# Design review: a minibinder for ribosomal protein L7Ae

The target is 50S ribosomal protein L7Ae.

Target sequence: MTDDSEKALELVEIARTTGKIRKGSNEVTKMLERGKAKLVVVASDASPPEIIMHLPVLAKEKNVPYVTVSSKEDLGAAAGLPVPTSAVAVVDEGDAKTLLKQLSTKGE

Starting binder: MSPRDEIARLIREALDAGIYDSEPLYELVERGVREIPPAELLGLFLEYFDAVLADPRKYGVSEAQVRASRARFAAIHDRIRARQ

Here is the predicted structure of the unmutated complex.
């Protein structure tokens, strides 16, 4: 019932069009390691879940907000992909600064 | 019981039961991120992956997938140590 997942999907969509996002577990991992990720969003129904299992720990270690959404189809759609996607990193929030602030303070 | 001890207990129960089930494990990682320091959580999961890799047939797993997960956790663990 949380609107954090809805806010995260909206943020991804805004960042896709007005900012910069990276898609896929490997790319998200790279953005976190390089200190470029401002938000990480993962789908809890990822298949196989092993490809995203490390991301919560890495995001916490890098002090990057982390949000789980329930549907890889929804995350893929928000990221502008014609297929489900398991993970997205927001590198530049573009016009989504308010949403990012809201998720950053709530996601503590 | 401390959060670290409870997470360790849940891991040991999964090992004893011959269970390697990715969705419950992901939930346990997500919980652990909220409750214990990253280095401790990583250590617990590295021990878990090593135990699974010692007898992959018991868990019905792809050895390659478990090794990939272990490598990802180890890389994070190494980076934390390198900053100390």
């Amino acid at each position: 019932m949380t609107d954090d997942s809805e806010k995260a999907l909206e943020l991804v969509e805004i960042a896709r069009t007005t900012g910069k996002i990276r898609k896929g577990s490997n790319e998200v991992t790279k953005m976190l390691e390089r200190g470029k990720a401002k938000l990480v969003v993962v789908a809890s129904d990822a298949s196989p879940p092993e490809i995203i299992m490390h991301l919560p720990v890495l995001a916490k270690e890098k002090n990057v907000p982390y949000v789980t959404v329930s549907s890889k189809e929804d995350l893929g759609a928000a990221a502008g992909l014609p297929v489900p996607t398991s993970a997205v990193a927001v590198v530049d929030e573009g016009d989504a600064k308010t949403l990012l602030k809201q998720l950053s303070t709530k996601g503590e | 019981m401390s959060p670290r001890d409870e997470i360790a207990r849940l891991i040991r129960e999964a090992l004893d039961a011959g269970i390697y089930d990715s969705e419950p494990l992901y939930e346990l990682v997500e919980r652990g991120v909220r409750e214990i320091p990253p280095a401790e959580l990583l250590g617990l999961f590295l021990e878990y992956f090593d135990a699974v890799l010692a007898d992959p047939r018991k868990y019905g797993v792809s050895e390659a997938q478990v090794r990939a997960s272990r490598a990802r956790f180890a890389a994070i663990h190494d980076r934390i140590r390198a900053r100390q």

Every structure and effect on binding described here comes from computation rather than experiment.

## Step 1: L41R and R83L

Binder Leu41 in helix 3 becomes arginine and Arg83 in helix 4 becomes leucine, and the pair comes out behind in the prediction. Neither design has a reliable position on the target, so contacts cannot explain the difference. The start remains the reference, the best design so far.

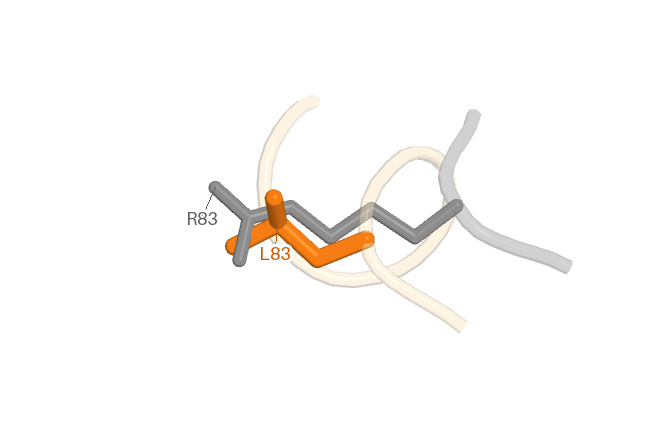
R83L, with the old side chain gray and the new one orange; target residues, blue in close-ups, are too distant to appear. Each close-up shows one of several predicted models, with close polar atoms joined by dashes; the text goes by what most predictions agree on, which may be fewer bonds.

## Step 2: R72F and I76Y

Aromatic replacements for binder Arg72 and Ile76, both in helix 4, are computed to be unfavorable. The binder's placement is still uncertain, leaving no trustworthy contacts to interpret, and both are dropped.

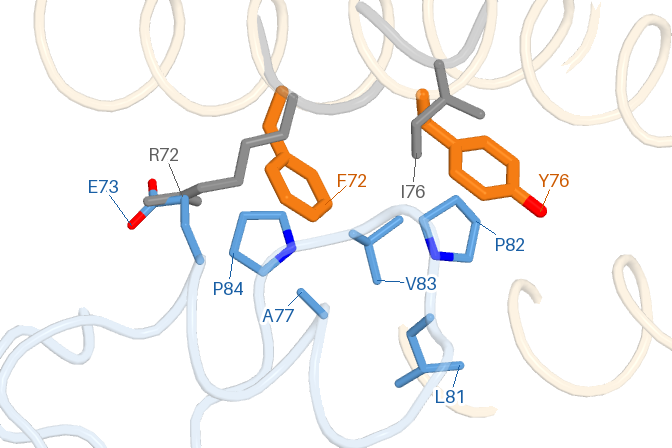
R72F and I76Y, with target residues including Glu73, Leu81 and Pro84.

## Step 3: S69R

With arginine replacing its Ser69 in helix 4, the binder is less likely to bind, by the model. The long, charged side chain brings no settled binding mode, and serine stays.

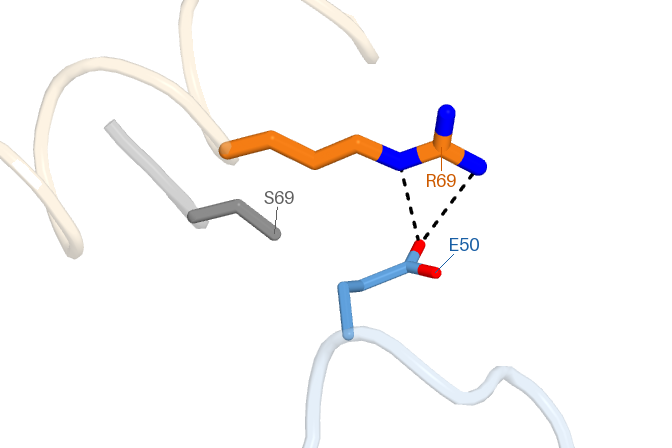
S69R, shown with target Glu50.

## Step 4: Y26W

Exchanging binder Tyr26 in helix 2 for tryptophan leaves the prediction about level. Docking is uncertain with either ring, and the reference is unchanged.

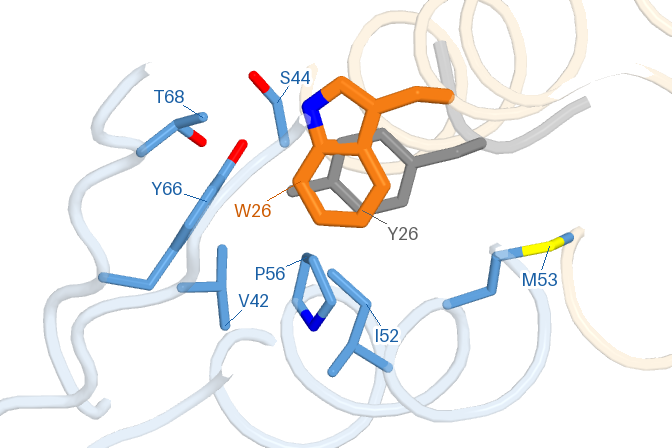
Y26W, with target residues including Ile52, Met53, Pro56 and Tyr66.

## Step 5: P38L

Leucine replaces binder Pro38 in helix 3, and the modelled interaction gets much stronger. The binder now takes a well-defined position, with Leu38 against target Val57, Lys60 and Glu61. Leucine reaches farther than proline and plausibly covers both the valine and the hydrocarbon stems of the charged residues, though a change in the helix backbone could also contribute. This design becomes the reference.

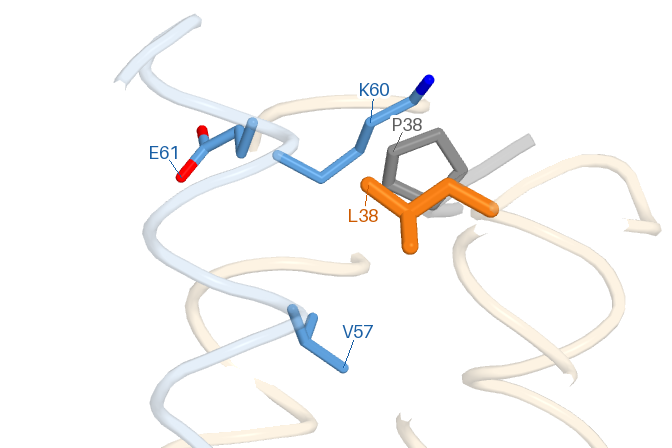
P38L, with target Val57, Lys60 and Glu61.

## Step 6: Y26F

Changing binder Tyr26 to phenylalanine is computed to be favorable. The tyrosine contacts target Val42, Ser44, Ile52 and Pro56, and both touches and hydrogen-bonds to Thr68. Without its hydroxyl, the ring rests on target Ile52, Met53 and Pro56, a nonpolar patch that probably suits it.

Neighboring changes may share the credit. Binder Ser22 moves its hydrogen bond from the backbone of target Ala46 to Glu50, while binder Glu30 meets target Pro56 and hydrogen-bonds to Tyr66. Binder Tyr20 and Phe49 lose touch with target Pro49 and Met53, respectively. Y26F is carried forward.

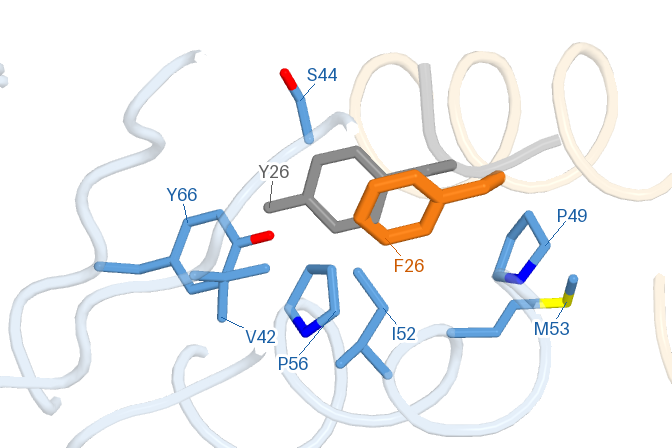
Y26F, with target residues including Ile52, Met53 and Pro56.

## Step 7: L15R

Arginine in place of binder Leu15, in helix 1, comes out ahead in the prediction and joins the reference. Neither side chain touches the target consistently. Elsewhere, binder Tyr20 gains a hydrogen bond to target Glu50, and binder Arg79 loses a salt bridge to target Glu33. The benefit seems indirect, and these shifts do not clearly explain it.

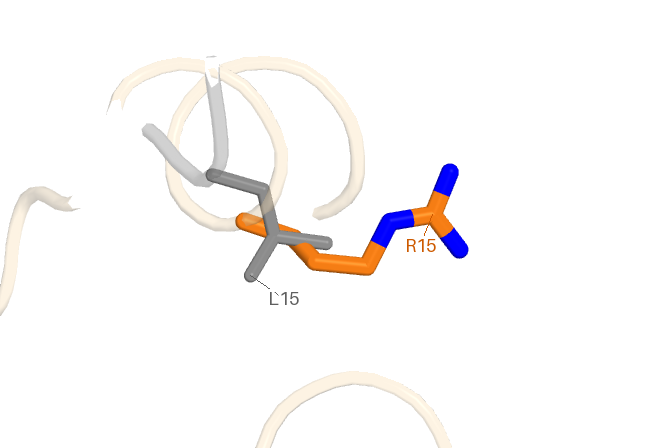
L15R, with no target residue near enough to draw.

## Step 8: I76T

Binder Ile76 in helix 4 becomes threonine, and the modelled interaction gets much weaker. Isoleucine lies against target Val57, Leu58 and Glu61, whereas threonine no longer reaches Leu58. The smaller, more polar side chain probably leaves this hydrophobic surface poorly covered. Isoleucine stays.

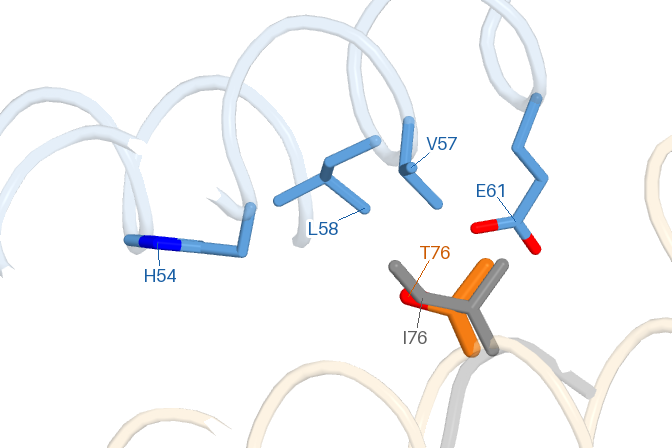
I76T, with target His54, Val57, Leu58 and Glu61.

## Step 9: Y20D and A39L

Aspartate for binder loop residue Tyr20, together with leucine for Ala39 in helix 3, makes the design far less likely to bind, by the model. In the reference, Tyr20 leans on and hydrogen-bonds to target Glu50, while binder Ala39 has no lasting contact. The variant cannot be placed reliably and is discarded. Repulsion between aspartate and that glutamate is a plausible cause, although this step does not separate the replacements.

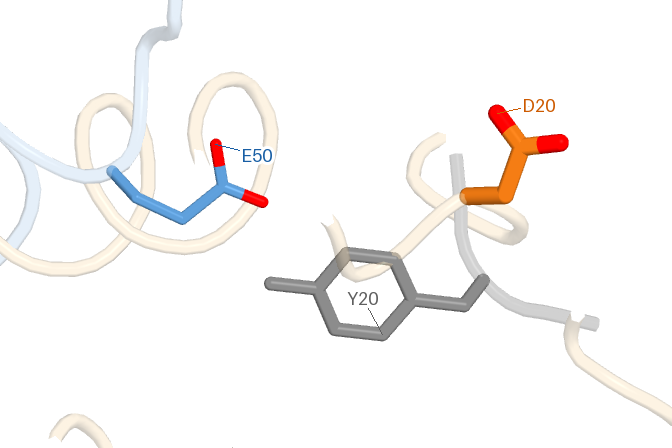
Y20D overlaid on the reference pose, with target Glu50.

## Step 10: R72A and I76N

Replacing binder Arg72 with alanine and Ile76 with asparagine is computed to be strongly unfavorable. In the reference, the arginine lies against target His54 and the isoleucine covers target Val57, Leu58 and Glu61. The variant loses its defined binding mode. A polar residue at binder position 76 echoes step 8, but shortening the arginine may also hurt. Neither replacement is kept.

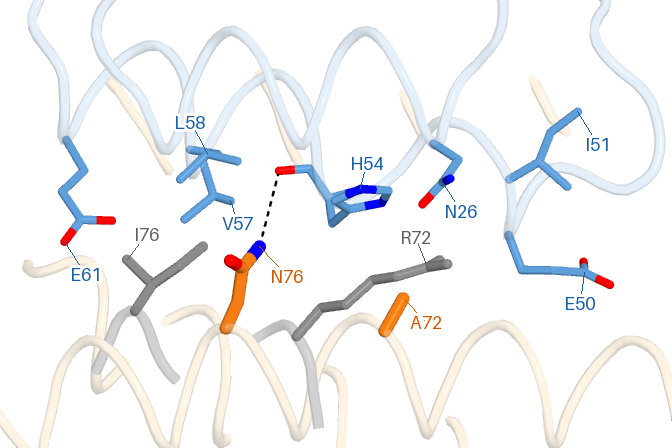
R72A and I76N, with target residues including His54, Val57, Leu58 and Glu61.

## Step 11: A39L and S69T

Binder Ala39 becomes leucine and Ser69 becomes threonine, and the design comes out ahead in the prediction. Position 39 still has no persistent partner. Where serine only grazes target Glu50, threonine sits against target Met53, which binder Leu25 now also reaches. The added methyl group may help enclose the methionine, but neither replacement is tested alone. Both enter the reference, and the tolerance of A39L here points to Y20D as the likelier problem in step 9.

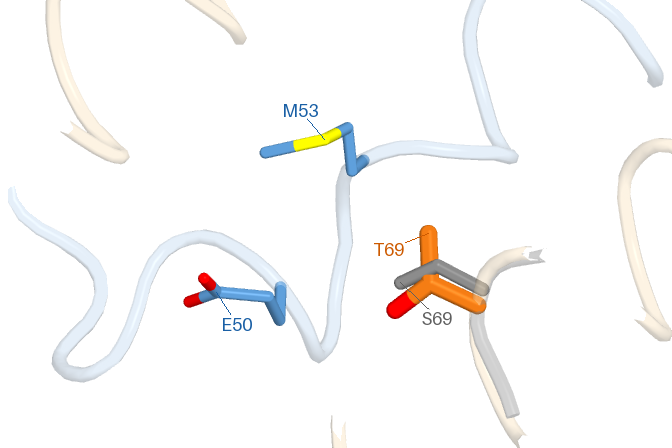
S69T, with target Glu50 and Met53.

## Step 12: V33I

Enlarging binder Val33 in helix 2 to isoleucine makes the modelled interaction much weaker. Both residues touch target Pro56, Val57 and Lys60, but their neighbors rearrange. Binder Val29 loses target Met53, binder Glu30 loses target Pro56, and binder Ser22 switches its hydrogen bond from target Glu50 to the Ala46 backbone. Binder Tyr20 and Phe26 pick up target Pro49 and Ser44, respectively. The extra bulk may nudge helix 2 out of a close fit. Valine is retained.

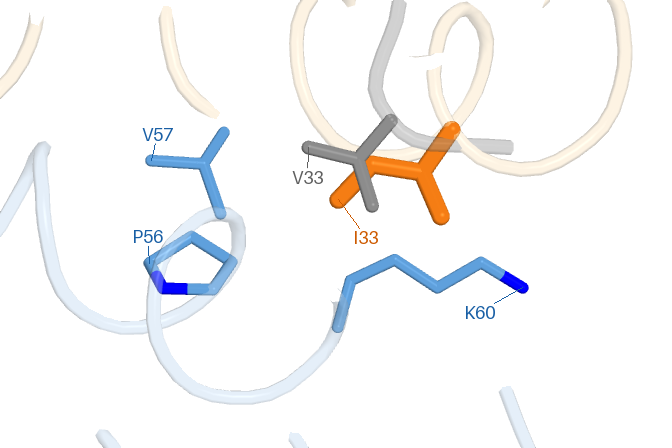
V33I, with target Pro56, Val57 and Lys60.

## Step 13: K58R

Swapping binder loop residue Lys58 for arginine is computed to be roughly neutral. The charge is preserved and neither residue steadily engages the target, which fits the result. The reference keeps lysine.

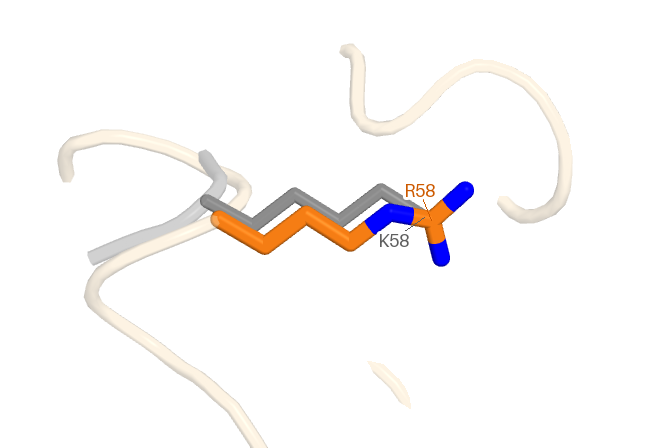
K58R, with no target residue within drawing range.

## Step 14: L25K and E30D

With lysine for Leu25 and aspartate for Glu30 in helix 2, the binder falls far behind in the prediction. In the reference, the leucine touches target Met53, while the glutamate rests on target Pro56 and Tyr66 and hydrogen-bonds to Tyr66 and Thr68. The variant has no dependable placement and is set aside. Lysine puts charge at a nonpolar contact, and aspartate may be too short for those hydrogen bonds; either or both could be responsible.

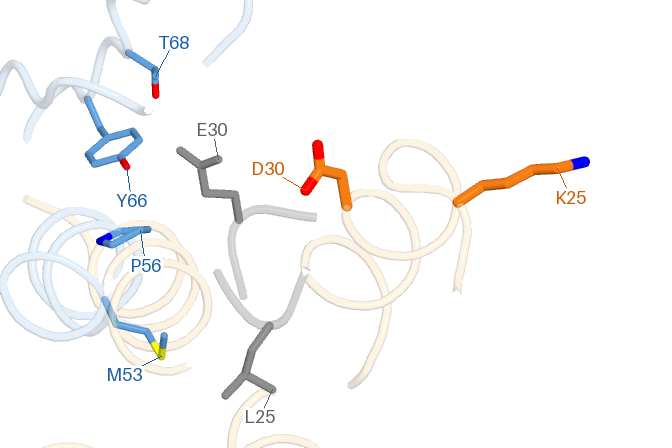
L25K and E30D overlaid on the reference pose, with target Met53, Pro56, Tyr66 and Thr68.

## Step 15: F26H

Histidine in place of binder Phe26 is computed to be unfavorable. It keeps contact with target Ile52 and Met53 and adds a hydrogen bond to Tyr66, but gives up Pro56. Binder Val29 also loses target Met53. The new bond apparently does not repay the lost nonpolar packing, so phenylalanine stays.

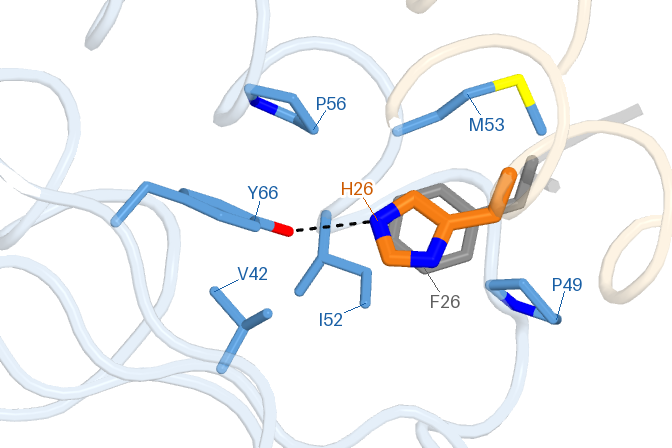
F26H, with target residues including Ile52, Met53, Pro56 and Tyr66.

## Step 16: F26Y

Returning binder Phe26 to tyrosine leaves the design less likely to bind, by the model. The ring still covers target Ile52, Met53 and Pro56, but it now hydrogen-bonds to target Tyr66 while binder Glu30 loses that bond. The hydroxyl seems to displace an existing interaction while adding polarity beside a nonpolar patch. This agrees with step 6, and the reference stands.

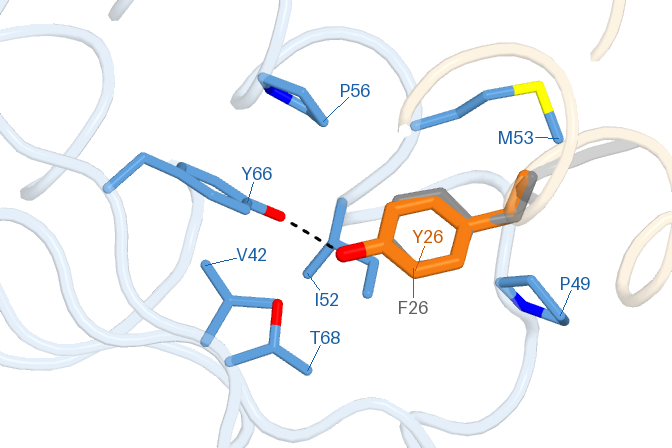
F26Y, with target residues including Ile52, Met53, Pro56, Tyr66 and Thr68.

## What this target wants from a binder

The best design is that of step 11. It carries L15R, Y26F, P38L, A39L and S69T, and comes out far ahead of the start in the prediction, with a confidently modelled interface.

Final binder: MSPRDEIARLIREARDAGIYDSEPLFELVERGVREIPLLELLGLFLEYFDAVLADPRKYGVSEAQVRATRARFAAIHDRIRARQ

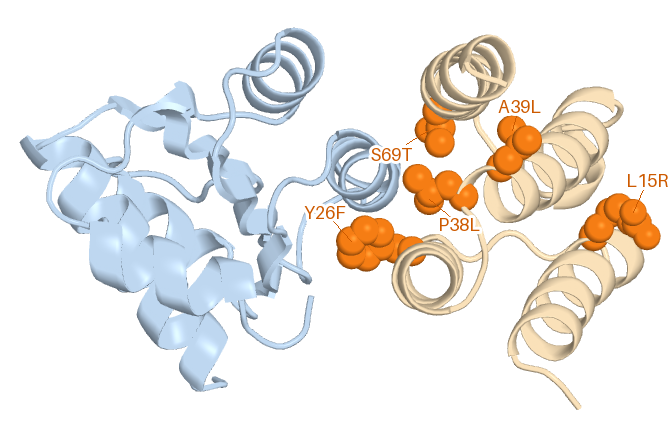
The final complex, with the target pale blue, the binder pale orange and side chains that differ from the start as orange spheres.

The predictions favor nonpolar coverage of the target helix bearing Met53, Pro56, Val57 and Leu58. On the binder, the clearest preferences are leucine over proline at 38, isoleucine over threonine at 76, compact valine over isoleucine at 33, and phenylalanine over histidine or tyrosine at 26. Binder Leu25, Val29, Thr69 and Phe73 surround target Met53, while binder Leu42 and Arg72 meet target Val57 and His54, respectively.

Polar partners line the edges of the modelled interface. Binder Tyr20 and Ser22 hydrogen-bond to target Glu50, binder Glu30 to target Tyr66 and Thr68, and binder Arg79 and Arg83 form salt bridges with target Glu61. These look worth preserving, though no step isolates their contributions.

The predictions argue against added polarity at binder positions 26 and 76, extra bulk at 33 and, less certainly, an acid at 20, a charge at 25 or a shorter side chain at 30. They favor keeping the close nonpolar fit over trading it for a new hydrogen bond.